The chemical problem at this site was one of mixed character. Strands, helices and loops brought together backbone groups that needed hydrogen-bond partners, greasy side chains that were better off covered, and charges of both signs that were costly to take away from water. The target was a DUF600 family protein, or possibly one domain of it, and the binder was a nanobody.

The target sequence: MQKQFEILNDICKIFYENLFKFDKIIYVYKFNPEEDWVGTRMTIFLNEEKIASNFSSEIKDRISNLSQKLHDEMQSHTGGDWRKFTLTINEERKAKTEFIYEIQSCMDEFKN

The starting nanobody: EVQLVESGGGLVQAGGSLRLSCVASGIISADSAMAWYRQPPGNERDWVATIYEDLMMYADSVKGRFTVSRDNAKNTLYLQMNSLEPEDTATYYCWDDENRIWGQGTLVTVSS

Predicted structure:
């Protein structure tokens, strides 16, 4: 239990260290090990507008690797196997998490 | 007529990095999905990564090591490949889902 919160704090800290100002961050990590893929989405709002992050590939990799580590840690302690994780951080640096256990489909969602 | 031209392949030692580029010679919609595939010698073409707007998806074999990105102003798709392994040896192809076209490929060879 304590280790999953440490991992979550590490993820949040990467955002805080690499964004100078934001109203809201929404990060999504989803995966399907049976179909062998991982999907991520990062949305940052400032002044009610979506802005681009200037995160390097190394920073993006670090966030996704920590997200997988979070899953593995939670699964090892609870037996639960979530397939989608959403992290929302507001401008007061209050973080909310949501875990979705349904099997995810990604590639076919975006045809048409 | 749209054409895709990949570049950036070469010979690299294991643990090294390469950045592939795929330049489109025509109009591709900003909301079209673009992808990287690879064909190892003597094997079938395997999906590697897809980008669609701010969604990025990766095959499990490359997650945490490869990052797909896109510069719409330059009509260019990128694949940053880090921590390369001999199993990453393949011809890498760019795919544009809107026009359903492949590039000619760029060879990546990773020596041990």
């Amino acid at each position: 239990m304590q280790k999953q919160f440490e991992i979550l704090n590490d993820i949040c800290k990467i955002f805080y260290e690499n964004l100078f100002k934001f109203d809201k961050i929404i990060y999504v990590y989803k995966f399907n090990p049976e179909e062998d893929w991982v999907g991520t989405r990062m949305t940052i709002f400032l002044n009610e507008e979506k802005i681009a992050s200037n995160f390097s590939s190394e920073i993006k990799d670090r966030i996704s690797n920590l997200s997988q580590k979070l899953h593995d840690e939670m699964q090892s302690h609870t037996g639960g196997d979530w397939r989608k994780f959403t992290l929302t951080i507001n401008e007061e640096r209050k973080a909310k998490t949501e875990f979705i256990y349904e099997i995810q489909s990604c590639m076919d969602e975006f045809k048409n | 007529e749209v054409q895709l031209v990949e570049s950036g392949g070469g010979l690299v030692q294991a643990g090294g990095s390469l950045r592939l580029s795929c330049v489109a010679s025509g109009i591709i919609s900003a909301d079209s999905a673009m992808a990287w595939y690879r064909q190892p010698p003597g094997n079938e073409r395997d999906w590697v990564a897809t980008i669609y707007e701010d969604l990025m998806m990766y095959a499990d074999s490359v997650k945490g090591r490869f990052t797909v990105s896109r510069d719409n102003a330059k009509n260019t798709l990128y694949l940053q490949m880090n921590s390369l392994e001999p199993e990453d040896t393949a011809t890498y192809y760019c795919w544009d889902d809107e026009n359903r076209i492949w590039g000619q490929g760029t060879l990546v060879t990773v020596s041990s």

Residues were numbered sequentially along each chain, with no antibody numbering scheme. Every structure and every verdict here came from computation, and nothing was measured at the bench. Each round made one or two replacements in the best design so far, the incumbent, and was judged against it. The starting nanobody was the first incumbent, and it had no reliable predicted position on the target.

Round one changed Tyr52 to Trp and Ala59 to Met, both in the binder's CDR2. With these, the prediction went, the binder might well hold the target less avidly. Both replacements added nonpolar bulk, but neither parent nor variant docked convincingly, so no contact could explain the decline.

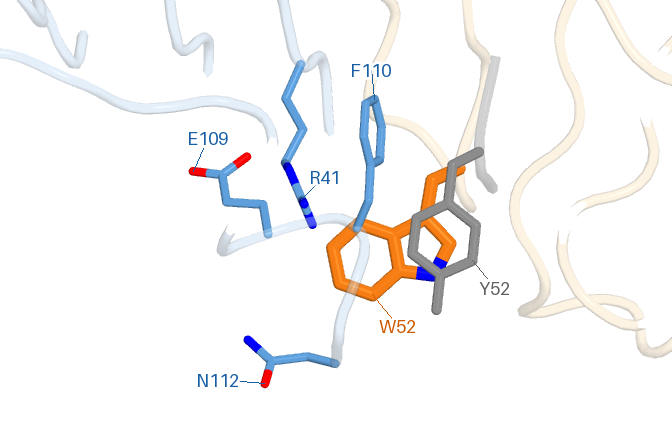
Tyr52 to Trp near the target's Arg41, Glu109 and Phe110, with the old side chain gray, the new one orange and target residues blue, as in all the close-ups. Throughout, dashed lines are the polar contacts of just the one model drawn; the description keeps to bonds found in a majority of the models.

Round two introduced Leu55 to Pro and Met56 to Ile, which was predicted to lower binding. Proline restricts the backbone and removes an amide hydrogen, while isoleucine branches close to the main chain. The pair may have constrained CDR2 awkwardly, though there was no dependable complex in which to check.

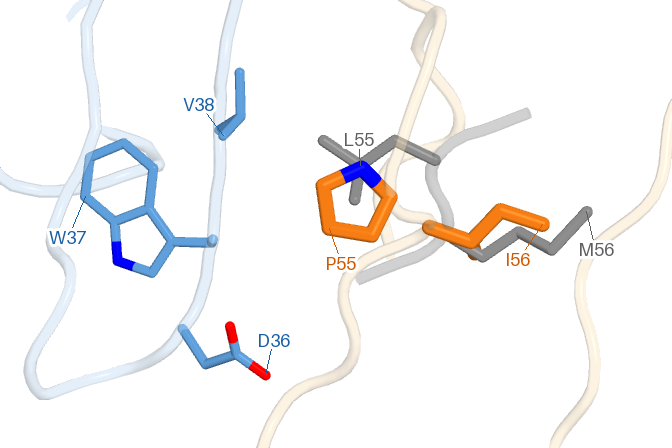
Leu55 to Pro and Met56 to Ile near the target's Asp36, Trp37 and Val38, with the old binder laid onto the new pose.

Round three paired Leu55 to Pro with Tyr58 to Met, and here was the deal with that variant: it was modelled as binding worse. Its placement stayed uncertain. Proline at 55 had now appeared in two weaker designs, but always in company, so it could not be blamed alone.

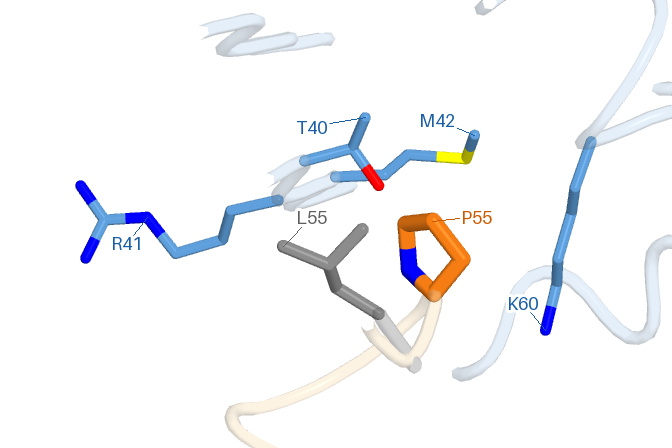
Leu55 to Pro near the target's Thr40, Arg41, Met42 and Lys60, with the old binder laid onto the new pose.

In round four, after Tyr52 to Phe and Asp54 to Thr, predicted affinity stood below the incumbent's. One replacement removed a hydroxyl and the other a negative charge from CDR2. Without a trustworthy pose, I could not say which loss mattered.

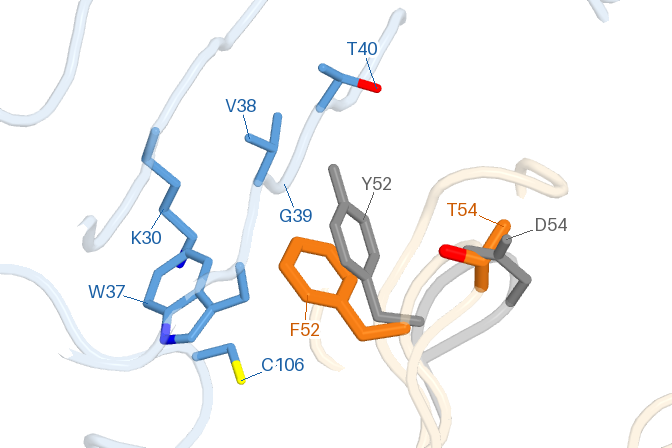
Tyr52 to Phe and Asp54 to Thr near the target's Lys30, Trp37 and Thr40, with the old binder laid onto the new pose.

When round five introduced Thr50 to Ser and Tyr58 to Trp, the computed verdict for binding was impairment. These were conservative exchanges, a methyl group removed in one place and a ring system enlarged in another. They left the docking unresolved and the cause unknown.

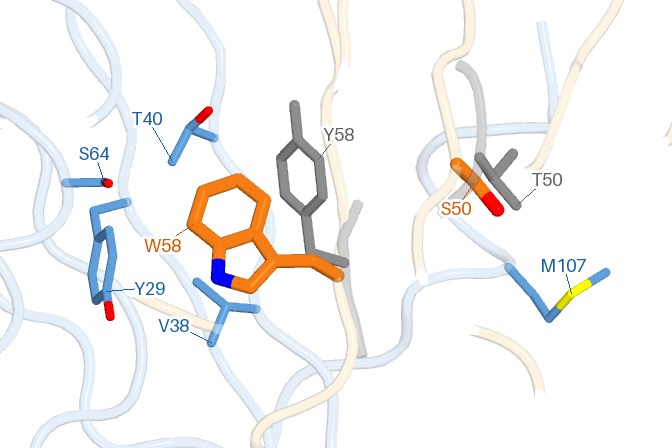
Tyr58 to Trp and Thr50 to Ser, with the target's Tyr29, Val38, Thr40, Ser64 and Met107.

With Leu55 to Gln and Met56 to Leu, in round six, the binder was expected to bind less avidly. Glutamine put a polar amide where a hydrocarbon had been, and leucine kept the neighboring position greasy. Again, there were no credible contacts to compare.

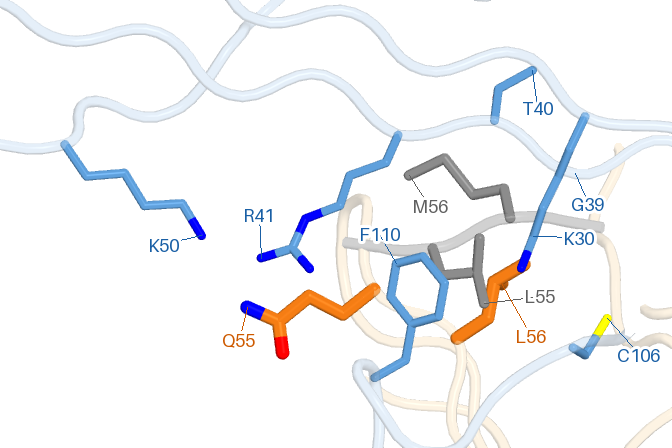
Leu55 to Gln and Met56 to Leu, with target residues including Thr40, Arg41, Cys106 and Phe110.

Introducing Tyr52 to Glu and Asp54 to Tyr in round seven lowered predicted binding. In effect, an aromatic ring and a carboxylate traded places along the loop. Net charge was preserved, but the rearranged binder found no settled position either.

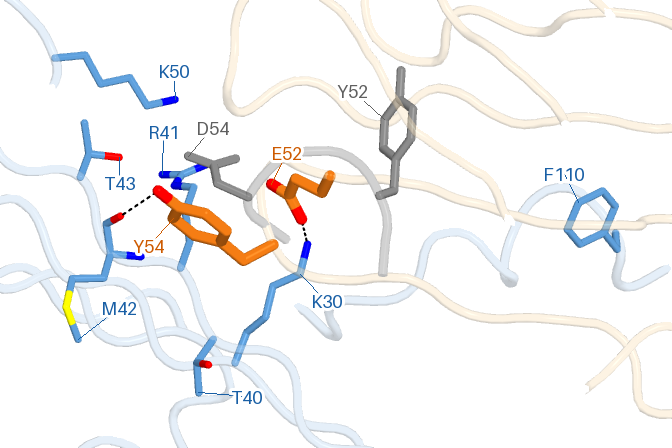
Asp54 to Tyr and Tyr52 to Glu, with target residues including Arg41, Thr43, Lys50 and Phe110.

Round eight tried Thr50 to Leu with Met57 to Trp, and the story of this variant was that it bound worse in the prediction. Larger hydrophobic side chains pay off when there is a matching surface to cover. No believable complex emerged to show whether these had found one.

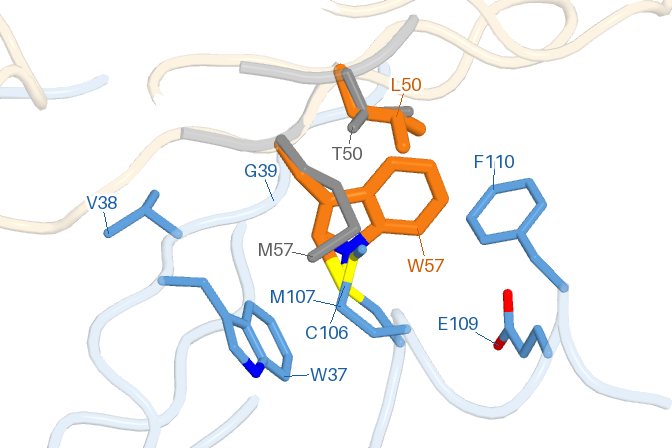
Met57 to Trp and Thr50 to Leu, with target residues including Trp37, Cys106 and Phe110.

After Thr50 to Ser and Leu55 to Ile, in round nine, computed affinity fell short of the incumbent's. Isoleucine has the same atoms as leucine with the branch moved inward, so this was a modest change of shape. The pose remained too doubtful to supply a reason.

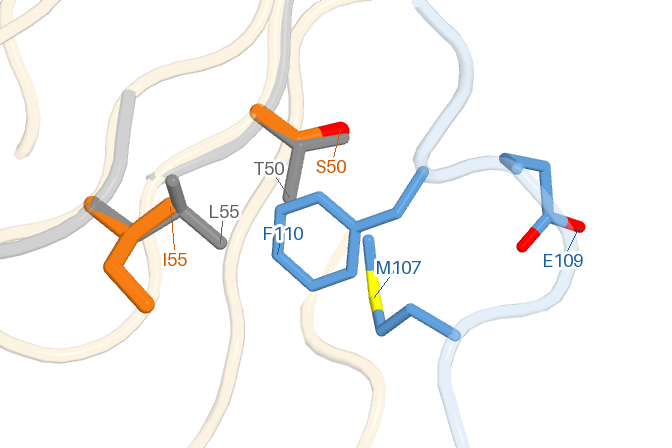
Leu55 to Ile and Thr50 to Ser near the target's Met107, Glu109 and Phe110, with the old binder laid onto the new pose.

Round ten brought Met56 to Asn and Met57 to Val, and the forecast was impaired binding. Long, flexible side chains gave way to shorter ones, one polar and one branched. Whether the lost reach mattered could not be read from so uncertain a model.

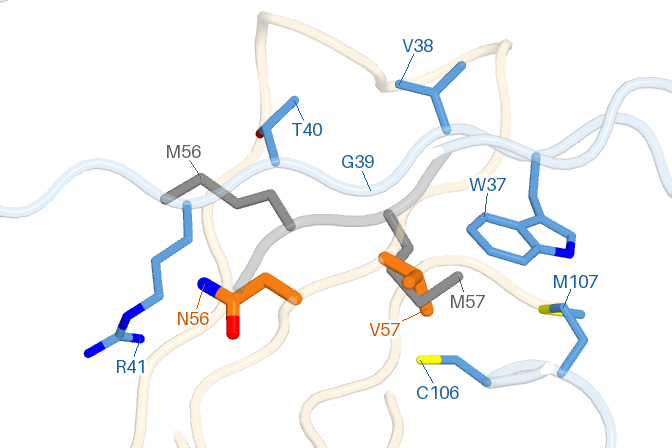
Met57 to Val and Met56 to Asn, with target residues including Trp37, Thr40, Arg41 and Cys106.

With Met57 to Thr and Ala59 to Lys, in round eleven, the modelled binder might well grip less avidly. Both replacements made CDR2 more polar, and lysine added a positive charge. No firm pose appeared, and the unaltered starting sequence remained the incumbent.

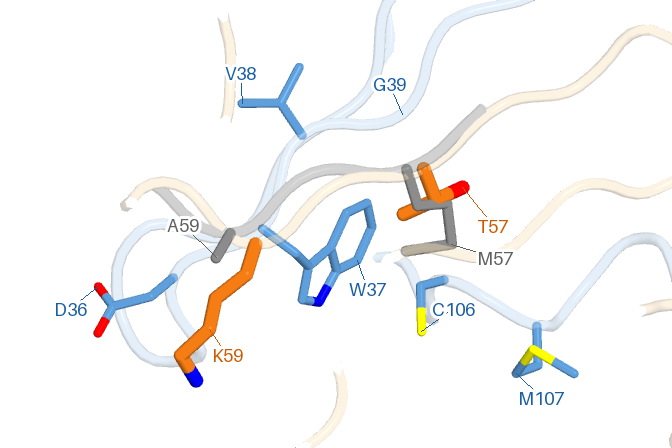
Met57 to Thr and Ala59 to Lys, with target residues including Asp36, Trp37 and Cys106.

Round twelve introduced Ala33 to Ile in CDR1 and Ala59 to Ser in CDR2, which was predicted to raise binding by a wide margin. The nanobody now docked with confidence. Ile33 rested against the target's Phe110, on a helix, while Ser59 only grazed the target's Asp36 and Trp37. A branched hydrocarbon can cover an aromatic ring that alanine would struggle to reach, making Ile33 a plausible anchor. But the replacements arrived together and neither was tested alone, so the credit belonged to the pair. Both were carried forward in the new incumbent.

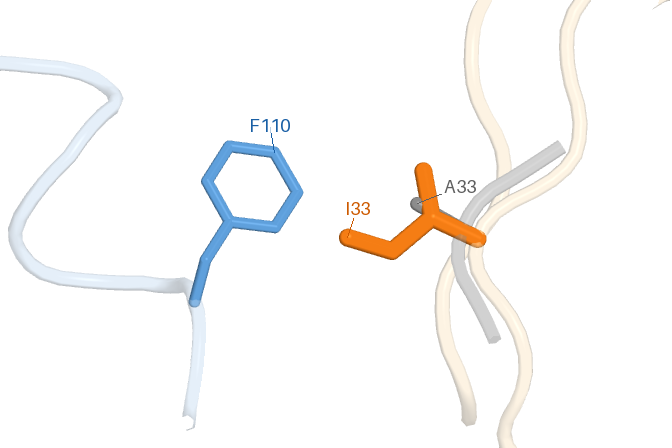
Ala33 to Ile beside the target's Phe110.

Round thirteen changed Glu98 to Thr in CDR3, and the upshot was about the same predicted binding. Neither side chain kept any lasting contact with the target, which probably explained why losing the charge mattered so little. The incumbent stayed.

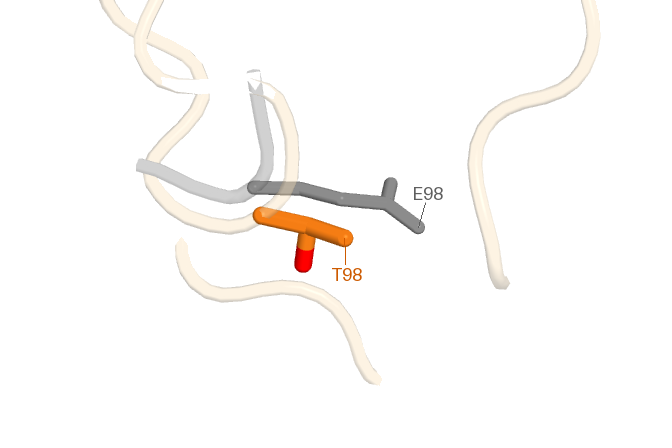
Glu98 to Thr, with no target residue close enough to be drawn.

After Tyr52 to Phe, in round fourteen, predicted affinity stood roughly level with the incumbent's. Tyrosine had lain against the target's Glu109, Phe110 and Lys111, whereas phenylalanine kept only Phe110. I inferred that in this pose the hydroxyl and the peripheral contacts contributed little so long as the ring contact survived. Tyr52 was retained.

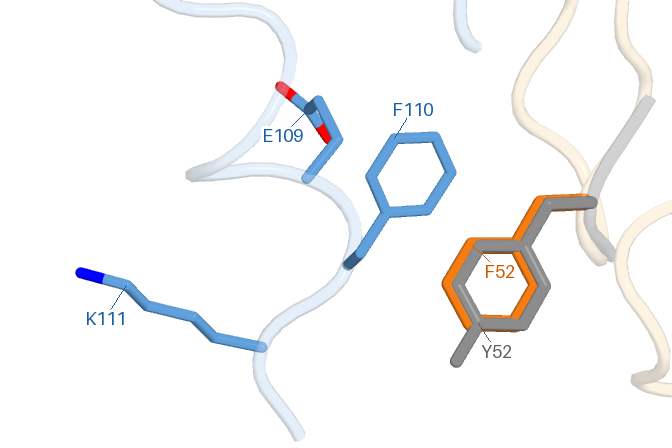
Tyr52 to Phe beside the target's Glu109, Phe110 and Lys111.

When round fifteen introduced Met57 to Tyr, the computed verdict was no real change. Methionine had bridged the target's strand residues Trp37 and Gly39 and its helical Cys106 and Phe110. Tyrosine kept the first three and reached the target's Lys30, packing against it and forming a hydrogen bond. However, it lost Phe110, as did the binder's Leu55. A polar gain seemed to have been paid for with hydrophobic packing, and the incumbent kept its methionine.

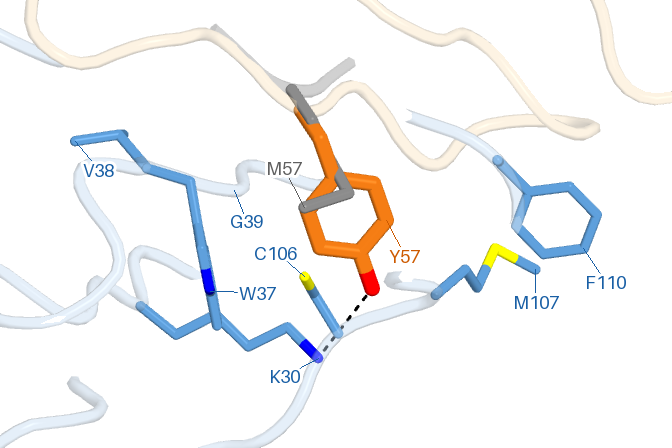
Met57 to Tyr, with target residues including Lys30, Trp37, Cys106 and Phe110.

With Asp54 to Thr and Met57 to Val, in round sixteen, the binder was predicted to bind far less avidly, and the confident pose disappeared. Asp54 had lain against the target's Arg41, formed a salt bridge with it, and hydrogen-bonded to the target's Thr43. Neutral threonine could not reproduce that charge pairing. Valine, meanwhile, was probably too short to span the target's Trp37 and Phe110 as methionine had. Either loss might have been decisive. Each replacement had also featured in an earlier weaker pair, but neither had been isolated. Both were dropped.

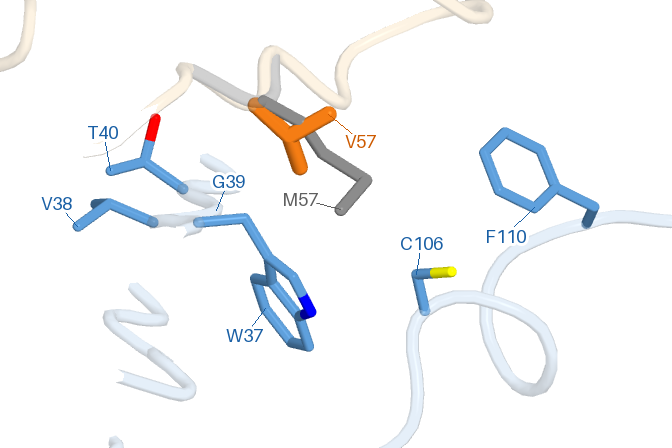
Met57 to Val near the target's Trp37, Cys106 and Phe110, with the variant laid onto the earlier design's pose.

Introducing Met56 to Glu in round seventeen raised predicted binding. Methionine had made a backbone-to-backbone hydrogen bond with Thr40, in a target strand. Glutamate preserved that bond and added a salt bridge to the target's Lys60, on a helix. Because this replacement came alone, the gain could be assigned to it, most likely through the new charge pair. The isoleucine, leucine and asparagine tried here earlier offered no such charge, although they were tested in pairs and without a reliable pose. The Glu56 design became the incumbent.

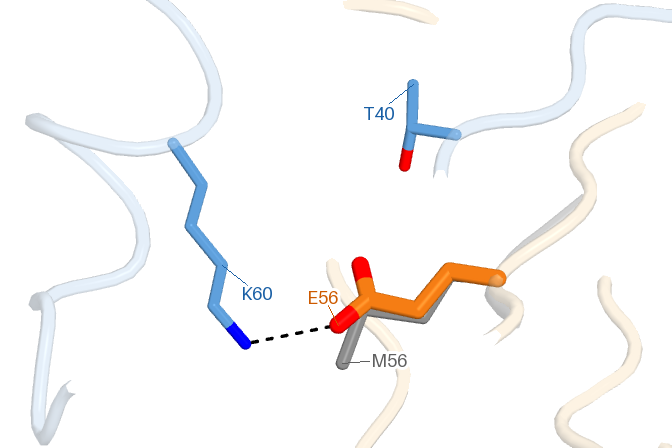
Met56 to Glu beside the target's Thr40 and Lys60.

Round eighteen combined Met57 to Leu with Ser59 to His, and here was how that variant fared: it bound better in the prediction. Leucine held the same target partners that methionine had in the incumbent, Trp37, Cys106 and Phe110, perhaps at a smaller cost in lost flexibility. Histidine packed against the target's Asp36, where serine had merely brushed Asp36 and Trp37. Elsewhere, the binder's Asp54 gained contact with the target's Met42. The fit appeared snugger, but the contributions could not be separated, and both replacements were kept.

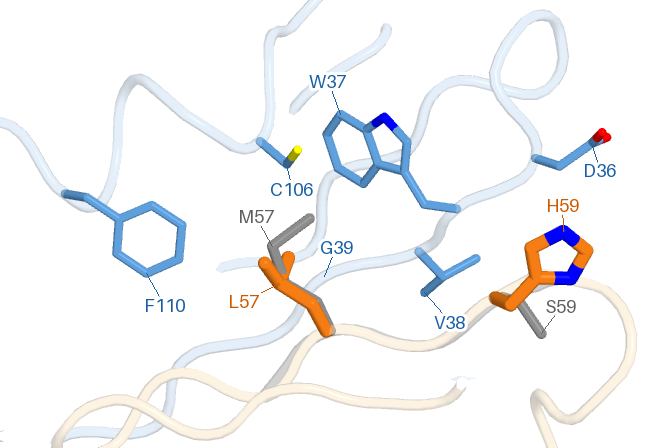
Met57 to Leu and Ser59 to His, with target residues including Asp36, Trp37, Cys106 and Phe110.

That design was the best overall. It carried Ala33 to Ile, Met56 to Glu, Met57 to Leu and, by way of serine, Ala59 to His. Its interface was modelled confidently, and its predicted binding was far better than at the start.

The final sequence: EVQLVESGGGLVQAGGSLRLSCVASGIISADSIMAWYRQPPGNERDWVATIYEDLELYHDSVKGRFTVSRDNAKNTLYLQMNSLEPEDTATYYCWDDENRIWGQGTLVTVSS

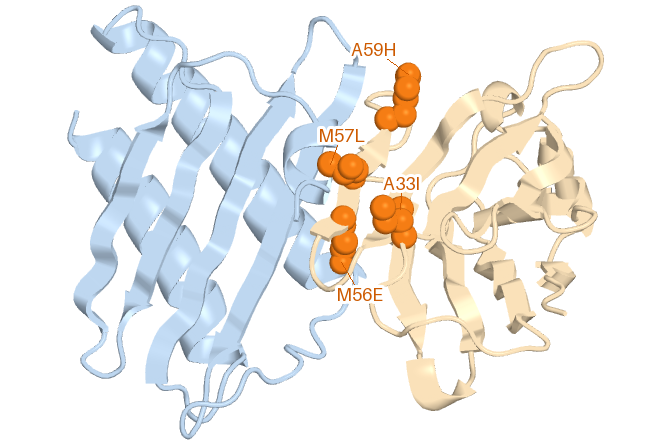
The whole final complex, with the target pale blue, the binder pale orange and the side chains that differ from the start as orange spheres.

So what did this target want? The predictions favored, first, hydrophobic cover for its Phe110, supplied by the binder's Ile33, Tyr52, Leu55 and Leu57. Position 52 accepted either tyrosine or phenylalanine. Position 57, which also reached the target's Trp37 and Cys106, was well served by leucine or methionine and tolerated tyrosine. The binder's framework Trp47 added further cover for the target's Trp37.

Second, they favored backbone pairing along the target's strand, with the binder's Glu56, Tyr58 and Asp60 bonding to the target's Thr40, Val38 and Asp36, respectively. His59 packed against the same target aspartate, while the binder's framework Lys63 and Thr67 rested on the target's Val38 and Ser57. The binder's Asp60 lay close to the like charge of the target's Asp36, a possible liability that went untested.

Third, they favored acidic side chains facing the target's basic ones. The binder's Asp54 paired with the target's Arg41 and Lys50, and its Glu56 with the target's Lys60. The clearest thing to avoid was removing the charge at binder position 54 while shortening position 57. Proline at 55 and the replacements at 50 appeared only in weaker pairs with uncertain poses, which made them softer warnings, and changing CDR3 at position 98 brought no predicted gain.